# Fitting a minibinder to the ANKLE1 GIY-YIG domain

A phenylalanine surrounded by leucines marks an oily patch on our target, the GIY-YIG domain of human ankyrin repeat and LEM domain-containing protein 1 (ANKLE1). Here we compare variants of a 71-residue minibinder modelled against that surface. The structures and binding effects may look convincing, but all are computed and none measured.

Target sequence: KSSFTYLLLDPRETQDLPARAFSLTPAERLQTFIRAIFYVGKGTRARPYVHLWEALGHHGRSRKQPHQACPKVRQILDIWASGCGVVSLHCFQHVVAVEAYTREACIVEALGIQTLTNQ

Starting binder: DIRAEFKGYEKESDKLFKELIAAQEKNAADGKAAAEVKRLVAEIGAVLLIQMMMLFIFLPDEFEVRRLFNN

Backbone model:
Amino acid sequence: KSSFTYLLLDPRETQDLPARAFSLTPAERLQTFIRAIFYVGKGTRARPYVHLWEALGHHGRSRKQPHQACPKVRQILDIWASGCGVVSLHCFQHVVAVEAYTREACIVEALGIQTLTNQ
Amino acid sequence: DIRAEFKGYEKESDKLFKELIAAQEKNAADGKAAAEVKRLVAEIGAVLLIQMMMLFIFLPDEFEVRRLFNN
């Protein structure tokens, strides 16, 4: 099985969360983590970001037209403009495709649509 | 032990997923499990988010965390 889910996090919201986690309560850690998530994606082990890079190449590569980009591309460009890297977290679960779709749907439902840029 | 806690959340999510499949089948058959399906979807989502938070904070060397920069 090669499918997995990944999360994109805005490092401006996490503010180095792993390094400061021990100064936070469990609730604060989770709230900070959830607030930072802006995209839930699925990839393969061989080509985890192919769809993301295609979207970036179509809309974001020129930087001449960043306002025409979809919300996830606009957020990525804004994070890069601030001098940060976009954080990507992979889950290496061995699942068949229908289970992967179901798990992704569960994560998206738990987050609510206003915190995500999935389009 | 963080690894044991993470494995516990994995086991819980697997159990809940089996319950979700059963509830979806019941709902398709008689339409009487929609609330149970909705609850299970939310509960699985919460457990999965906790798992992924733990990967990000405590287990980055065992699971892939990447930083994506403009090349």

The binder's first helix lies by target Glu99, Thr102 and Arg103. Its second runs from target Cys106 to the oily patch around Phe33, and its strand pairs with target Val86, Ser88 and His90 through backbone hydrogen bonds. Each trial makes one or more swaps in the parent, the best binder so far.

## The two helices and the strand edge

Trial 1 combines Phe17Leu in the first helix with Phe56Tyr in the second. Binder Phe17 touches target Glu99 and Thr102, while binder Phe56 sits in a target pocket that includes Leu9, Leu17, Pro18, Phe33 and Leu89. Predicted affinity is about the same, so the parent stays. The new leucine also reaches target Arg103, and the tyrosine keeps most of the pocket, suggesting that both can do the old jobs.

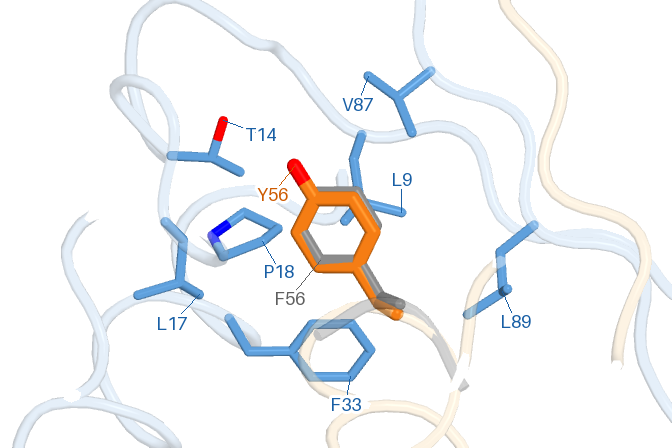
Phe56Tyr, with the old side chain gray, the new one orange, and target residues including Leu17, Pro18 and Phe33 blue. Each close-up shows one of several predicted models, with close polar atoms joined by dashes; some don't hold up in repeat predictions, and the text doesn't count them.

Trial 2 pairs the same pocket swap, Phe56Tyr, with Val41Lys, replacing a second-helix valine that rests against target Cys106 and Glu109. The prediction is level, and neither is kept. Lysine retains the valine's neighbours. Binder Lys38 gains a salt bridge to target Glu109 as binder Asp14 loses its bridge to target Arg103, possibly an even trade.

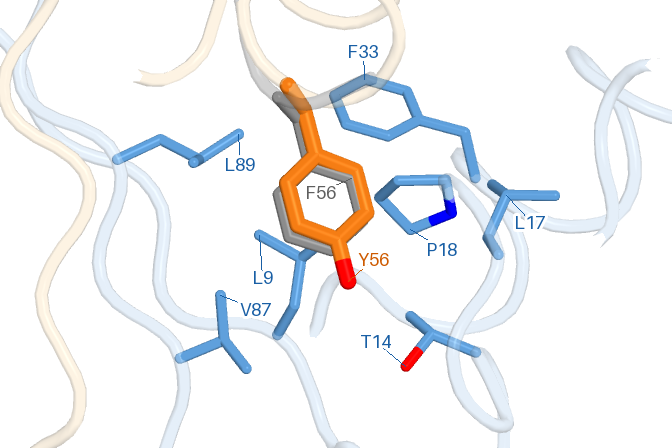
Phe56Tyr among target Leu9, Leu17, Pro18, Phe33 and Leu89.

Trial 3 brings Gly45Ile, Phe56Val and Leu68Ile. In the second helix, Gly45 grazes target Cys106, Ile107 and Ala110, and binder Phe56 fills the pocket; the strand's Leu68 lies against target Tyr49 and Ser88. This variant comes out behind in the prediction and is dropped. Both isoleucines find contacts, but valine reaches less of the pocket, and binder Val41 and Ile44 lose target Cys106. An underfilled pocket or crowding at position 45 could be responsible.

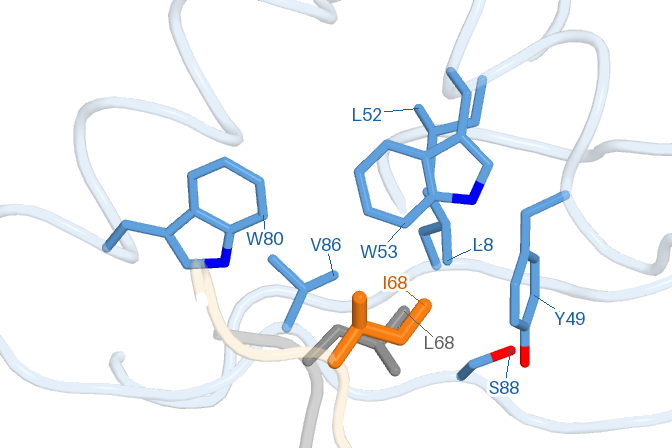
Leu68Ile beside target Tyr49, Trp53, Trp80 and Ser88.

Trial 4 makes Ala42Leu and Ile57Met in the second helix. The alanine only brushes target Ala110, and the isoleucine meets target Leu17 and Arg29. Predicted affinity hardly moves, leaving the parent in place. Leucine reaches target Glu109 and Ile113, and methionine adds target Ala21, but binder Phe56 loses part of its pocket, which may offset the additions.

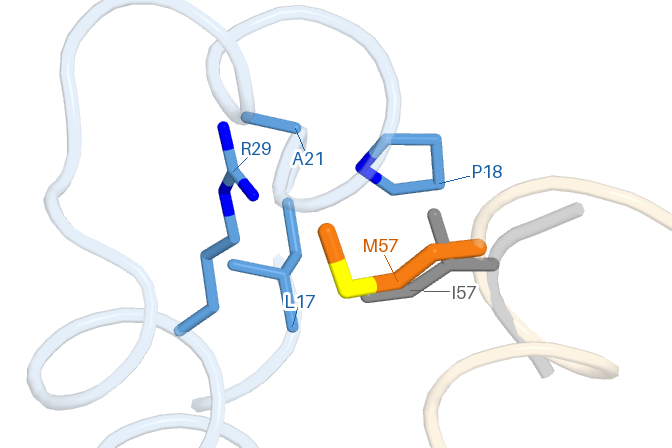
Ile57Met with target Leu17, Pro18, Ala21 and Arg29.

Trial 5 changes the strand and following loop with Glu64Gln, Arg66Ile and Phe69Asn. The glutamate touches target His90, the arginine Tyr49 and His90, and the phenylalanine Cys84 and Gly85. The variant ties in the prediction and is set aside. Several side-chain contacts fade, yet the backbone hydrogen bonds to target His90 and Ser88 survive, so strand pairing probably matters more than these side chains.

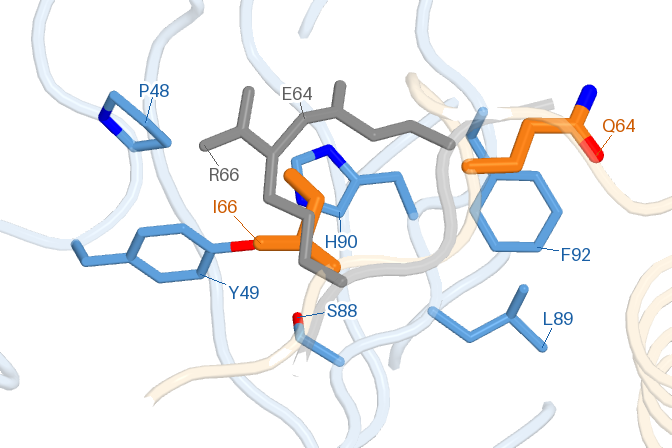
Arg66Ile and Glu64Gln near target Tyr49, Ser88 and His90.

Trial 6 tries Leu49Phe and Glu64Val. The second-helix leucine contacts target Ile34 and Leu111, while the strand glutamate lies against target His90. Predicted affinity is essentially unchanged, and the parent stands. The ring adds target Ile37, Ile107 and Ala110, and valine preserves the backbone bond. Why the broader packing earns nothing is unclear from the contacts.

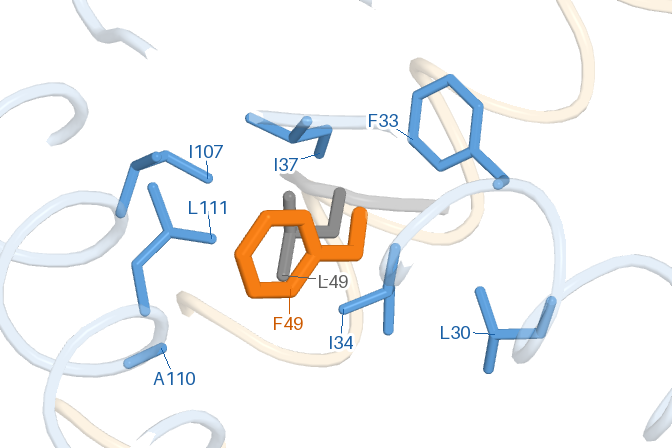
Leu49Phe among target Ile34, Ile37, Ile107 and Leu111.

## The Phe33 pocket and the strand by Trp80

Trial 7 tests Phe56Tyr alone, on the ring lying among target Leu9, Thr14, Leu17, Pro18, Phe33, Val87 and Leu89. It comes out slightly ahead in the prediction and becomes the parent. Tyrosine touches less of the pocket in this model, while binder Glu64 gains a hydrogen bond to target Gln93 and binder Val65 meets target Leu89. The benefit may be indirect, and it does not show in the combinations of trials 1 and 2.

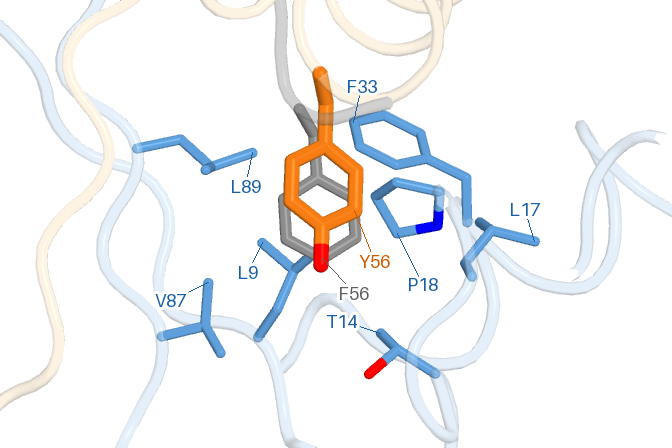
Phe56Tyr with target Thr14, Leu17, Pro18, Phe33 and Val87.

Trial 8 combines Phe17Leu, Glu64Gln and Leu68Pro. The phenylalanine touches target Glu99 and Thr102, and the glutamate His90 and Gln93; the leucine's backbone bonds to target Trp80 and Val86. Predicted affinity is lower, and the swaps are discarded. Both strand positions lose their hydrogen bonds. Proline, which lacks a backbone NH to donate, is the likeliest cause, since the other two swaps also appear in variants that tie.

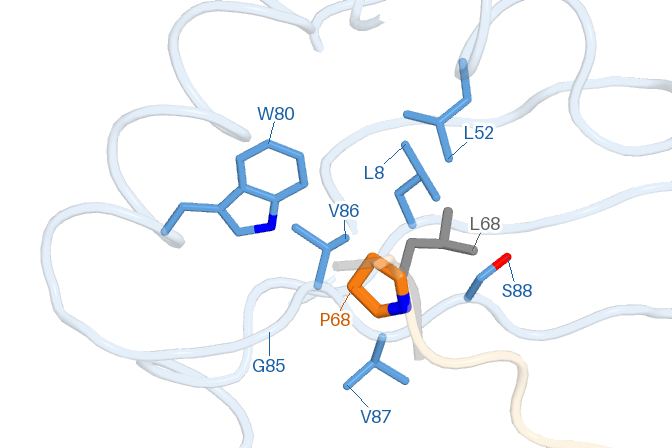
Leu68Pro beside target Trp80, Gly85, Val86 and Ser88.

## Along the target's Cys106 helix

Trial 9 introduces Ile21Phe in the first helix and Ile44Phe in the second. Binder Ile21 has no steady target contact, and Ile44 touches target Cys106. The pair comes out ahead in the prediction and is carried forward. Binder Phe44 spans target Arg103 and Cys106, plausibly because a flat ring suits arginine's long side chain. Binder Phe21 still has no steady partner on the target but might brace the helices, so neither swap can take sole credit.

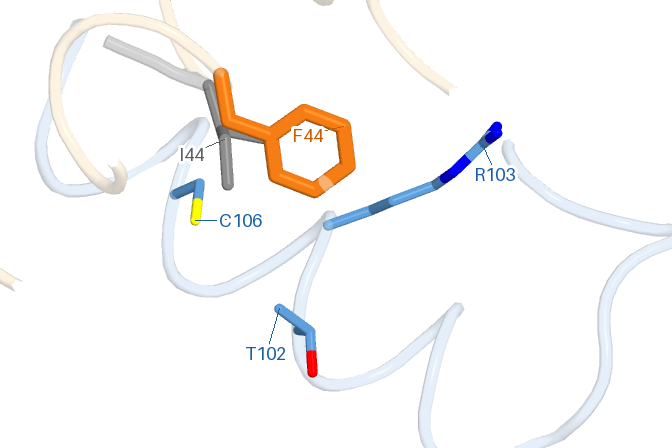
Ile44Phe with target Thr102, Arg103 and Cys106.

Trial 10 isolates Val41Lys, at the valine bordering target Cys106 and Glu109. With predicted affinity about equal, valine stays. Lysine keeps only the Cys106 contact and forms no salt bridge with target Glu109. A nearby opposite charge does not guarantee a pairing.

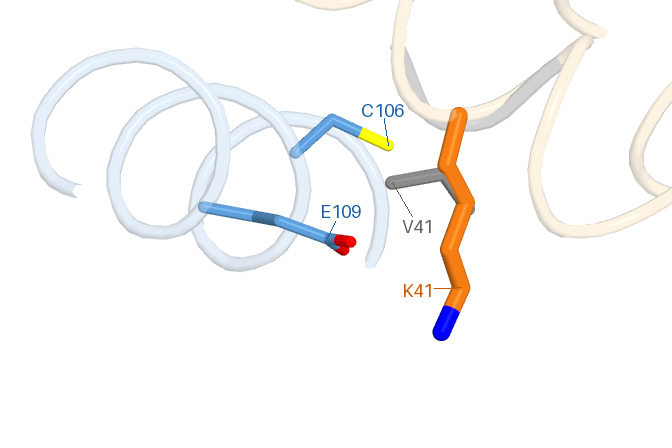
Val41Lys next to target Cys106 and Glu109.

Trial 11 makes Phe6Tyr, Phe17Leu and Phe63Ala. In the binder's first helix, Phe6 has no lasting target contact and Phe17 meets target Glu99 and Thr102; the binder's loop residue Phe63 touches target Leu89. Predicted affinity is slightly higher, and all three join the parent. Leucine keeps the old partners, while tyrosine and alanine merely skim the target. Binder Phe21 now settles against target Val98, Glu99 and Thr102, perhaps because its smaller neighbour makes room.

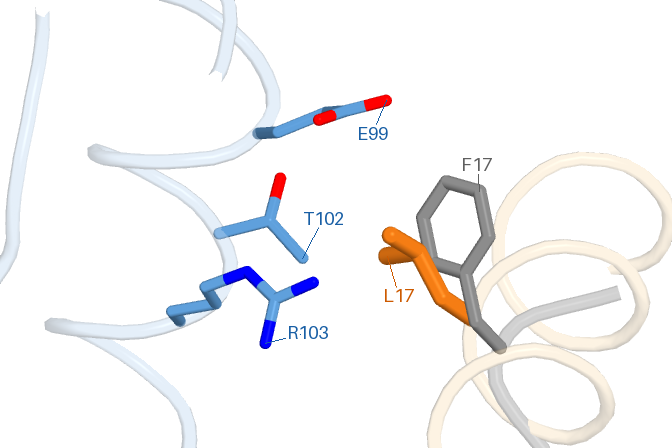
Phe17Leu by target Glu99, Thr102 and Arg103.

## The strand and the middle of the second helix

Trial 12 is Val65Thr, at a strand position in faint contact with target Val87, Ser88 and Leu89. It edges slightly ahead in the prediction and is kept. Threonine's contacts are just as faint, though binder Tyr56 gains target Val87. Threonine preserves the branched shape that suits strands and adds polarity, but the contacts offer no clear explanation.

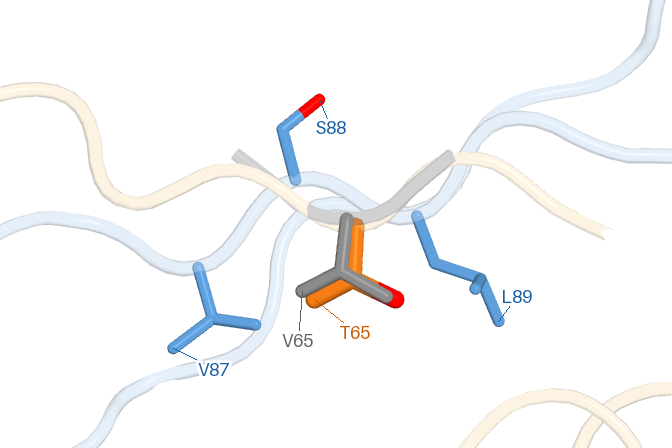
Val65Thr alongside target Val87, Ser88 and Leu89.

Trial 13 joins Met53Ala, Leu68Ile and Asn70Ser. The second-helix methionine touches target Arg29, Leu30 and Phe33, the strand leucine Tyr49, Leu52 and Ser88, and the loop asparagine Trp80. The prediction is a draw, so the parent remains. Alanine retains only target Phe33, isoleucine trades target Leu52 for Trp53, and serine stays against Trp80. The strand's backbone bonds hold, which may explain the tolerance there.

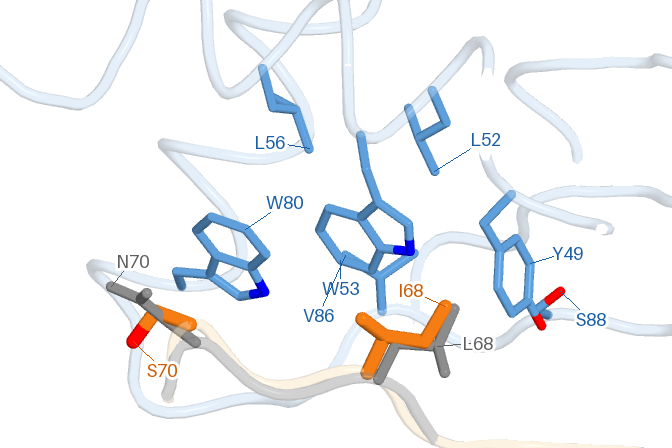
Leu68Ile and Asn70Ser near target Tyr49, Leu52, Trp53 and Trp80.

Trial 14 pairs Leu48Trp with Phe69Gln. The second-helix leucine sits among target Phe92, Arg103 and Ile107, and the loop phenylalanine covers target Cys84 and Gly85. The design comes out behind in the prediction and is not kept. Tryptophan reaches target Thr5, Leu7 and Cys91 but leaves Phe92, and binder Leu17 and Phe21 lose contacts. Its bulk may displace the first helix. Glutamine's weak contact could contribute, although trial 5 tolerates losing that ring.

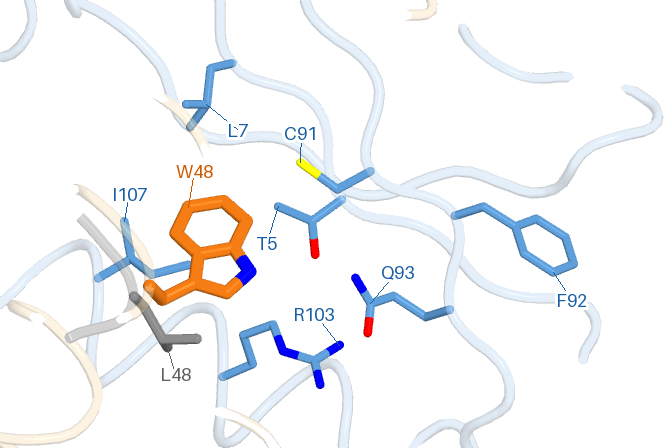
Leu48Trp among target Leu7, Cys91, Phe92, Arg103 and Ile107.

Trial 15 takes Met53Ala alone, shortening the side chain that spans target Arg29, Leu30 and Phe33. Predicted affinity holds steady, and methionine stays. Alanine again touches only target Phe33, suggesting that the longer reach adds little.

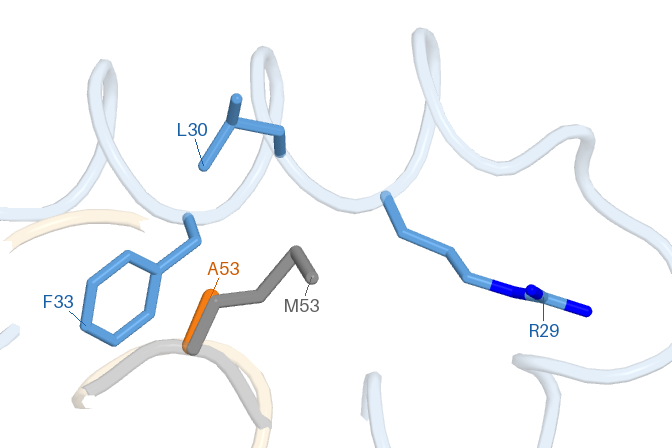
Met53Ala with target Arg29, Leu30 and Phe33.

Trial 16 makes Gln51Val, where the second helix leans on target Phe92. Predicted affinity is lower, so glutamine remains. Valine still meets that ring, but binder Leu17 loses target Thr102 and binder Tyr56 loses target Val87. Valine is less suited to helices and may shift the packing, though the local contact does not explain the drop.

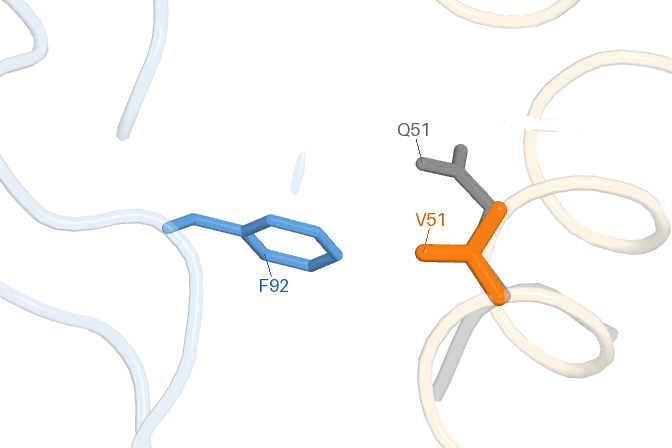
Gln51Val beside target Phe92.

## The whole interface

The best design overall comes from trial 12. It carries Phe6Tyr, Phe17Leu, Ile21Phe, Ile44Phe, Phe56Tyr, Phe63Ala and Val65Thr. Its predicted affinity is far higher than the starting binder's, and its interface is modelled with confidence.

Final binder: DIRAEYKGYEKESDKLLKELFAAQEKNAADGKAAAEVKRLVAEFGAVLLIQMMMLYIFLPDEAETRRLFNN

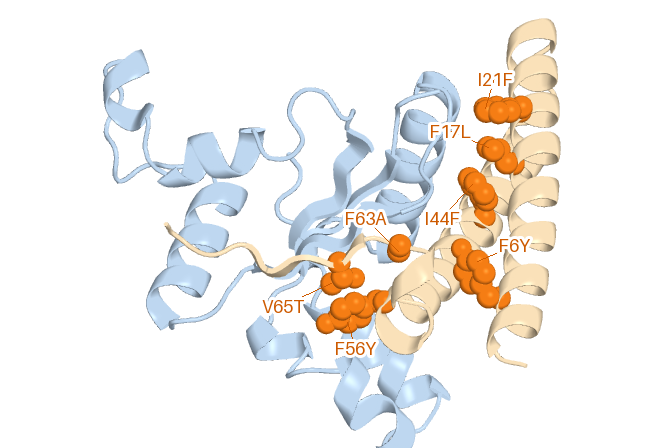
The final complex, with the target pale blue, the binder pale orange, and side chains that differ from the start as orange spheres.

The predictions favor a largely hydrophobic second helix, with an aromatic ring at binder position 56, tyrosine by a small margin, in the target's Phe33 pocket. Binder Leu48 and Met52 supply central packing near target Phe92 and Ile107, though position 52 is never varied. Along the target's Cys106 helix, the preferred arrangement has phenylalanines at binder positions 21 and 44, with leucine at 17. The binder's strand appears to need backbone pairing at 64, 66 and 68 more than any particular side chain, and its positions 41, 49, 53 and 57 also accept the substitutes tried.

The predictions argue against valine in place of binder Gln51. With less certainty, because each comes with other swaps, they also disfavor proline at 68, tryptophan at 48, and a small residue at 56 combined with a bulky one at 45.